User: Here are a target, a DUF3024 domain-containing protein from the Patescibacteria group, and a nanobody designed against it. How does the nanobody sit?

Target: MDNKEQEKVINQIEKFFEVPERVADKIKIIAEKVRGGYVLIETRPRWDGSAGPWTKHPIAKIVFHNPLQEWRVYWMRASGKWWFYGQYKTFNKVLKIIDEDKDGCFWG

Nanobody: QVQLQESGGGLVQPGGSLRLSCAASGSIISIYSVGWYRQPPGKQREWVATIYRRGTIDYADSVKGRFAISRDNAKNTVYLQMNDLKPEDTAVYYCNARSRYGESWGQGTQVTVSS

Computed backbone of the complex, before any changes:
């Protein structure tokens, strides 16, 4: 997979999770490459109001499993550990699952 | 916006119990999780326990078996039952609510465990 395809996927993720303008000064969702997939990261201004880089909090890890041709999704629990959430056949389904967040796992 | 108000802190002897409350108001339908954090004197804030919207619960290793988080949806309140309290549990306890686009903190409640 070349860098051009990876940038396309990153842009797809960041566009899908683009926040409403009314909160864009308080939160932004970015995606970063990892081995076999991508990590969604919630960024926010520093909570104490100080100047500096926004904080980063990983919320979801999305990894493609080539042998079974499926996407595997993990969520970041408050303990700081990744926990398996589910597996899905398409990337679009993964984005919808994370967005809906029926269990309050990814955005909680 | 979500507003959080903690209560139930106080002075207690080692081995004692306290029940903290975190009452939520405002845009509460959007809350995905409520957590308890604590800041011991001179130390950084540390995570204690979290309850997620669908009922999943996580605890820090240091409090497993002694603390219990629970929720009363009718009162929009999350509780932290703290049993077998130890001097190292002394801290300001904060509740935290996370939503899709926001994070809210309460003002904190002091818990002091001392003979």

Model: All structures and outcomes here are computational estimates, not measurements. Numbering is sequential along each chain, rather than by an antibody scheme.

In CDR1, Tyr32 lies against target Asp101, Gly104 and Trp107. In CDR2, Tyr52 rests on target Trp75, while Arg54 and Asp58 form salt bridges with target Asp103 and Arg77, respectively. In CDR3, Arg98 and Arg100 pair with target Glu42 and Asp99, and Tyr101 covers a hydrophobic loop. Framework Arg45 and Trp47 also touch the target. This design is our initial template, and every mutation is in the binder.

User: Should aspartate 58 to methionine, with serine 99 to threonine, go into affinity maturation?

Model: No; predicted binding falls sharply, and no reliable pose emerges. Methionine cannot replace the salt bridge to target Arg77, whereas Ser99 only grazes target Arg44 and Trp107. The lost charge is a plausible cause, though neither mutation is isolated.

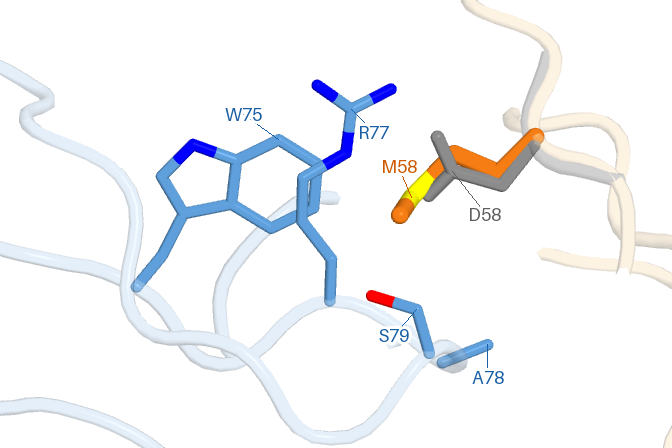
Aspartate 58 to methionine, overlaid on the template pose near target Arg77, with the old side chain gray, the new orange and the target blue. Only one of the repeated predictions is pictured each time, with dashes for its possible hydrogen bonds; the discussion ignores those that don't recur across predictions.

User: Which way does binding move with aspartate 58 to glycine plus arginine 98 to histidine?

Model: Steeply downward in the prediction, with no dependable pose. Glycine cannot pair with target Arg77, and shorter, mostly neutral histidine probably loses Arg98's links to target Glu42 and the Gly108 backbone.

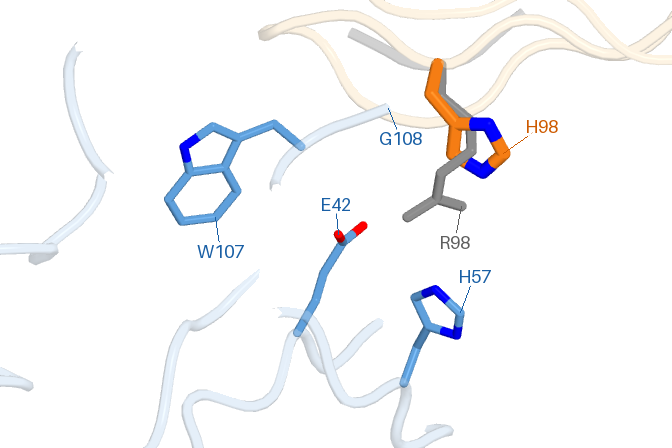
Arginine 98 to histidine, overlaid near target Glu42 and Gly108.

User: Would arginine 100 to leucine with tyrosine 101 to valine compromise the hold?

Model: Yes, severely, by prediction; the placement becomes uncertain. Leucine offers target Asp99 no charge, and valine may be too small to cover target Val19, Pro20 and Val23.

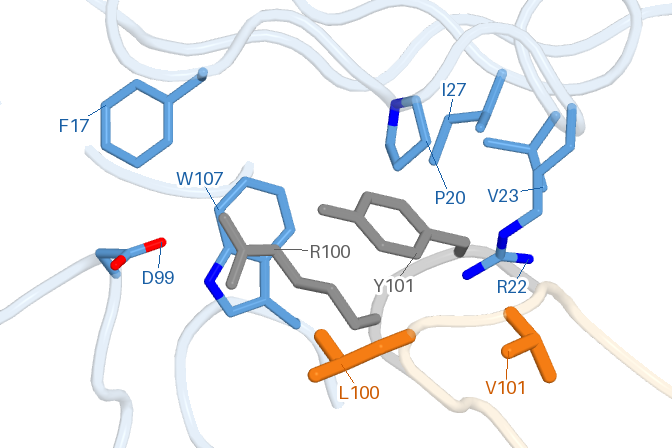
Arginine 100 to leucine and tyrosine 101 to valine, overlaid near target Asp99 and Val23.

User: Does tyrosine 52 to glutamine reduce binding?

Model: Yes, it greatly reduces predicted binding, leaving no trustworthy pose. Tyr52 lies against target Trp75 and hydrogen-bonds to the Ala78 backbone. Polar glutamine presumably makes a poor partner for the tryptophan ring.

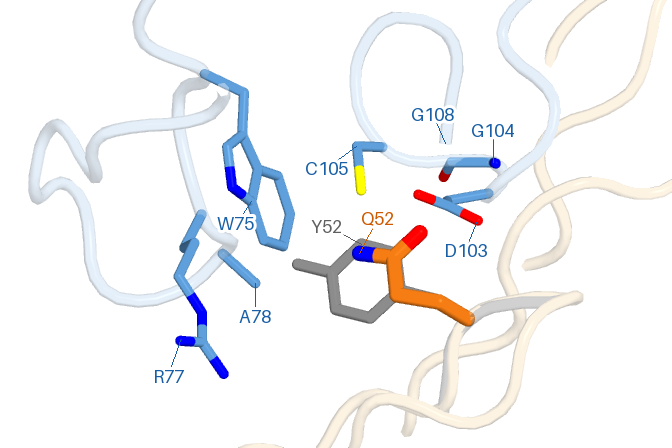
Tyrosine 52 to glutamine, overlaid near target Trp75 and Ala78.

User: Does the mutant with aspartate 58 to serine and glycine 102 to alanine gain or lose affinity?

Model: It loses predicted affinity. The salt bridge to target Arg77 goes, as does Gly102's light touch on target Arg44. Neither new residue makes lasting contact.

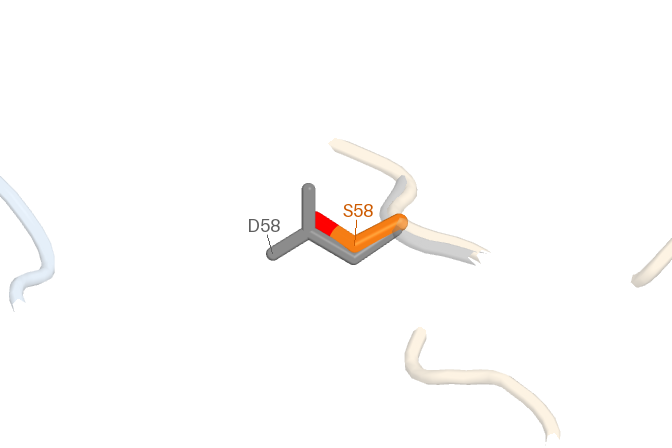
Aspartate 58 to serine, with the old binder overlaid on the new pose.

User: Is aspartate 58 to tryptophan with tyrosine 101 to isoleucine harmful or helpful?

Model: Very harmful, the predictions suggest, and no convincing pose remains. Tryptophan puts neutral bulk beside target Arg77, while isoleucine lacks the broad ring that covers the target's hydrophobic loop. Either could be responsible.

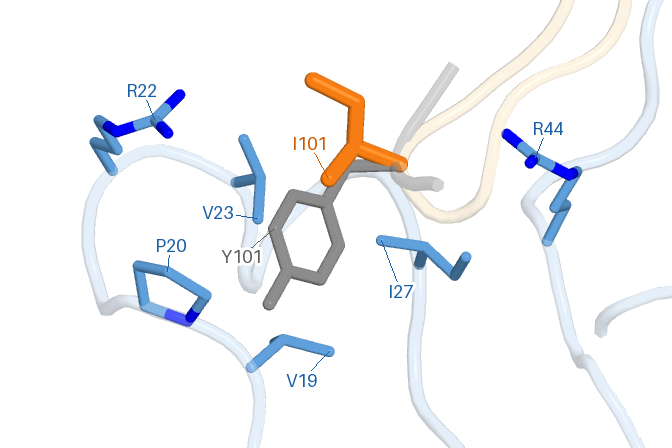
Tyrosine 101 to isoleucine, overlaid near target Val19, Pro20 and Val23.

User: Should arginine 54 to tyrosine go into affinity maturation?

Model: No; it badly undermines modelled binding and leaves the pose unresolved. Arg54 pairs with target Asp103 and hydrogen-bonds to the Lys102 backbone. This acidic loop probably prefers a positive charge to a neutral ring.

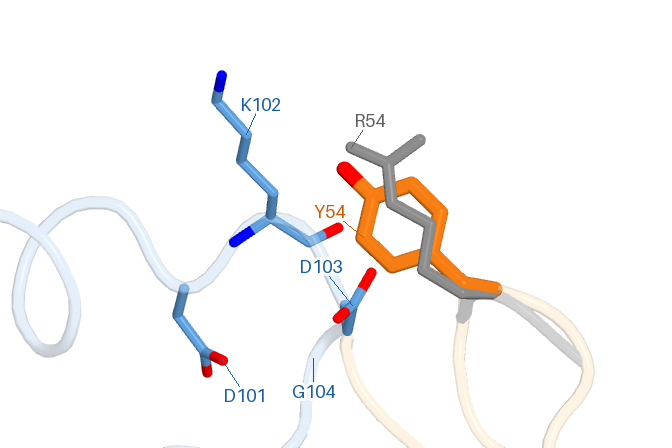
Arginine 54 to tyrosine, overlaid near target Lys102 and Asp103.

User: Which way does binding move with threonine 56 to glutamine?

Model: Upward: predicted binding improves, and this mutant becomes the template. Like threonine, the longer glutamine only brushes target Trp75 and Arg77, but it also reaches Cys105. In CDR3, binder Glu103 now settles against target Arg44. These modest changes do not clearly explain the gain.

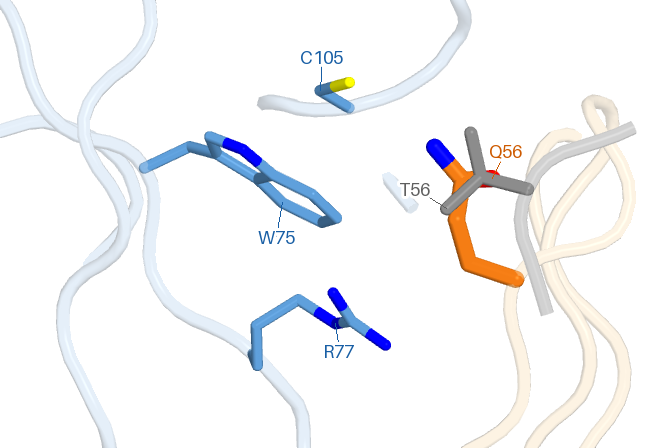
Threonine 56 to glutamine beside target Trp75, Arg77 and Cys105.

User: Would tyrosine 52 to threonine compromise the hold?

Model: Yes, the modelled hold weakens drastically, with no credible pose. Threonine is probably too small and polar to replace the ring against target Trp75.

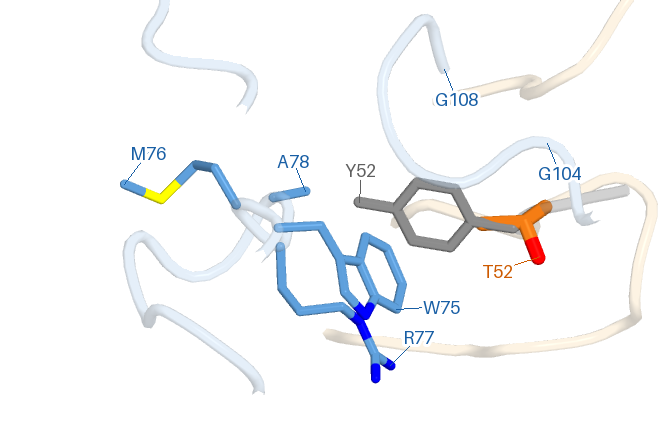
Tyrosine 52 to threonine, overlaid near target Trp75 and Ala78.

User: Does arginine 100 to lysine with glycine 102 to leucine reduce binding?

Model: No, it increases predicted binding, and both mutations join Gln56 in the template. Lysine keeps the salt bridge and backbone hydrogen bond to target Asp99 and still rests on Trp107. Leucine skims target Val23 as well as Arg44. Binder Tyr101 gains a backbone hydrogen bond with target Arg44, and binder Tyr52 now meets target Arg77. CDR3 may be better seated, but neither mutation alone can be credited.

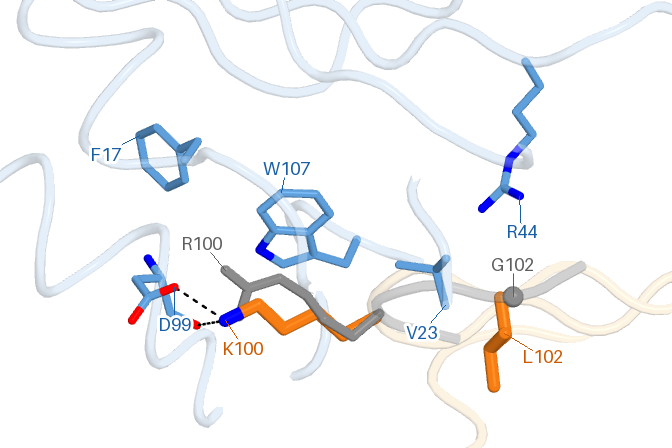
Arginine 100 to lysine and glycine 102 to leucine beside target Val23, Arg44, Asp99 and Trp107.

User: Does the mutant with tyrosine 32 to histidine and aspartate 58 to serine gain or lose affinity?

Model: It loses a great deal of predicted affinity. Histidine keeps most of tyrosine's packing and hydrogen-bonds to target Asp101, though it leaves Gly108. Serine hardly reaches target Arg77, and binder Thr50 comes off target Ala78. The missing salt bridge is again suspect, although histidine may contribute.

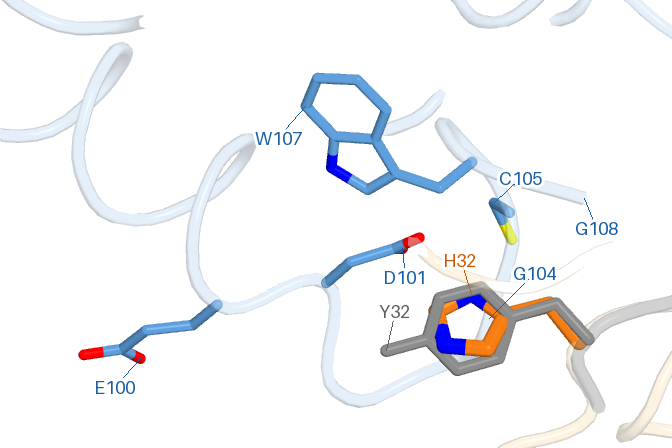
Tyrosine 32 to histidine beside target Asp101, Gly104 and Trp107.

User: Is serine 33 to glycine with arginine 54 to lysine harmful or helpful?

Model: Harmful, according to the prediction. Glycine loosens CDR1's contact with target Gly108, and lysine touches target Asp103 without the salt bridge. Binder Tyr32 also leaves target Asp101, Gly104 and Trp107. New hydrogen bonds from binder Arg53 and Gln56 apparently cannot compensate.

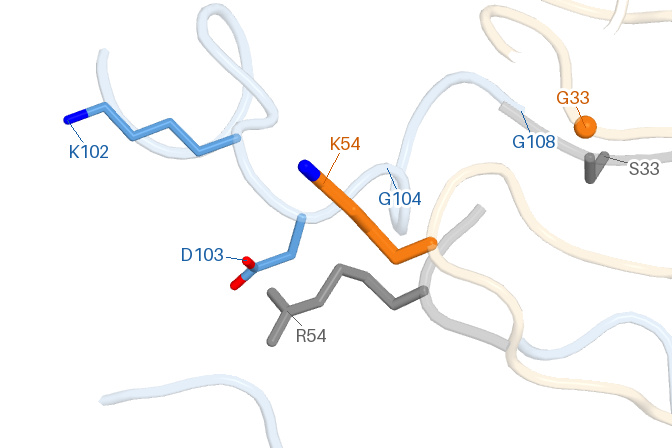
Serine 33 to glycine and arginine 54 to lysine beside target Asp103 and Gly108.

User: Should tyrosine 52 to isoleucine go into affinity maturation?

Model: It is optional; predicted binding is about the same, so the template keeps tyrosine. Isoleucine stays on target Trp75, trading Arg77 and the Ala78 hydrogen bond for Gly104 and Cys105. Binder Arg53 and Arg54 gain contacts around target Asp103, while binder Glu103 leaves target Arg44. Hydrophobic bulk seems to matter more here than the hydrogen bond.

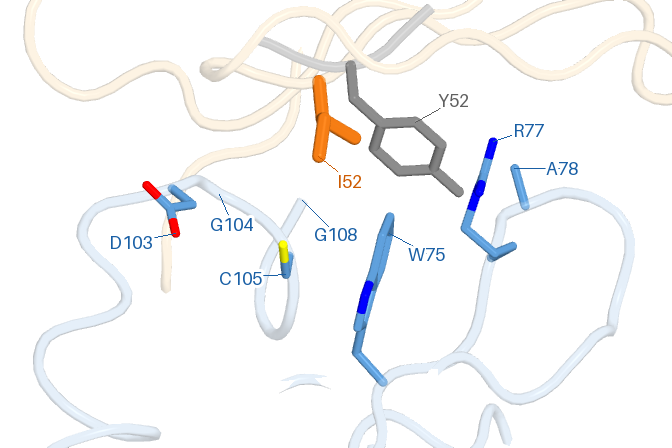
Tyrosine 52 to isoleucine beside target Trp75, Gly104 and Cys105.

User: Which way does binding move with glutamine 56 to threonine?

Model: Downward: predicted binding deteriorates. In this template Gln56 rests against target Arg77, which threonine only grazes. Binder Tyr52 also loses that arginine, and binder Glu103 leaves target Arg44. Glutamine's reach may help steady the interface.

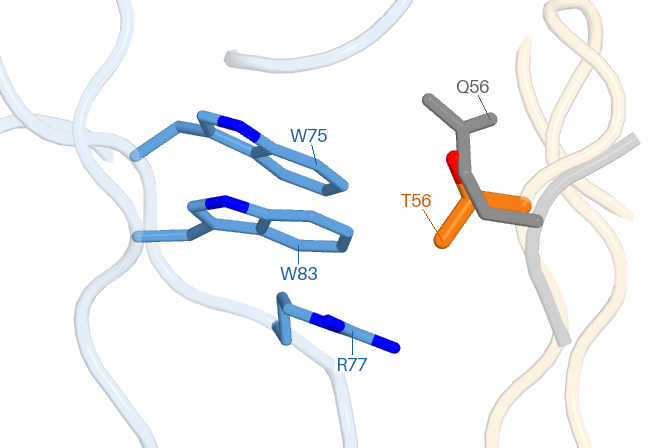
Glutamine 56 to threonine beside target Trp75 and Arg77.

User: Would serine 33 to lysine with tyrosine 101 to asparagine compromise the hold?

Model: Yes, the expected hold is far weaker, and the pose is unreliable. Lysine may crowd target Gly108, while small, polar asparagine is ill suited to target Val19, Pro20, Val23 and Ile27.

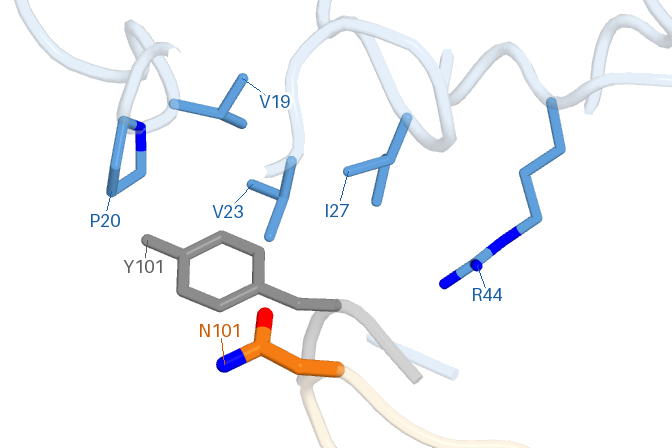
Tyrosine 101 to asparagine, overlaid near target Val19, Pro20, Val23 and Ile27.

User: Does tyrosine 52 to histidine reduce binding?

Model: Yes, it reduces predicted binding. Histidine keeps target Trp75 but loses Arg77 and the Ala78 hydrogen bond, and binder Tyr32 leaves target Asp101, despite new contacts from binder Gln39 and Asp58. A smaller, more polar ring seems only a partial substitute.

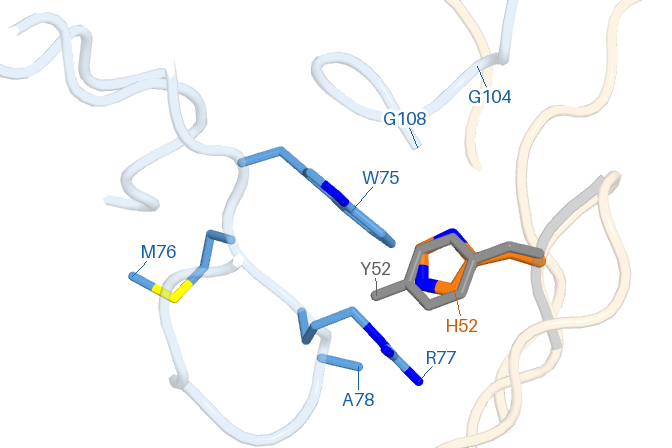
Tyrosine 52 to histidine beside target Trp75, Arg77 and Ala78.

User: Which design comes out best?

Model: The template carrying threonine 56 to glutamine, arginine 100 to lysine and glycine 102 to leucine. Its predicted binding is far better than the starting design's, with a confidently modelled interface.

Final nanobody: QVQLQESGGGLVQPGGSLRLSCAASGSIISIYSVGWYRQPPGKQREWVATIYRRGQIDYADSVKGRFAISRDNAKNTVYLQMNDLKPEDTAVYYCNARSKYLESWGQGTQVTVSS

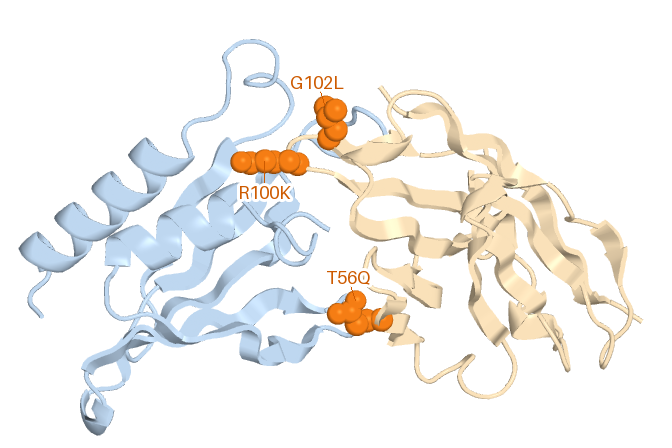
The final complex, target pale blue and binder pale orange, with the mutated side chains as orange spheres.

User: What does this target want from a binder?

Model: The predictions favor complementary charges: binder Arg54 at target Asp103, Asp58 at target Arg77, Arg98 at target Glu42, and Lys100 at target Asp99. They also favor tyrosine or isoleucine at binder position 52 against target Trp75, glutamine at 56, Tyr101 over the hydrophobic loop, and Tyr32 and Ser33 near the target's C-terminus. Leu102 is supported only together with Lys100.

They argue against neutralizing those charges, placing smaller polar residues at 52, or shrinking Tyr101. The evidence is most direct at 52, 54 and 56, since the other positions change only in pairs.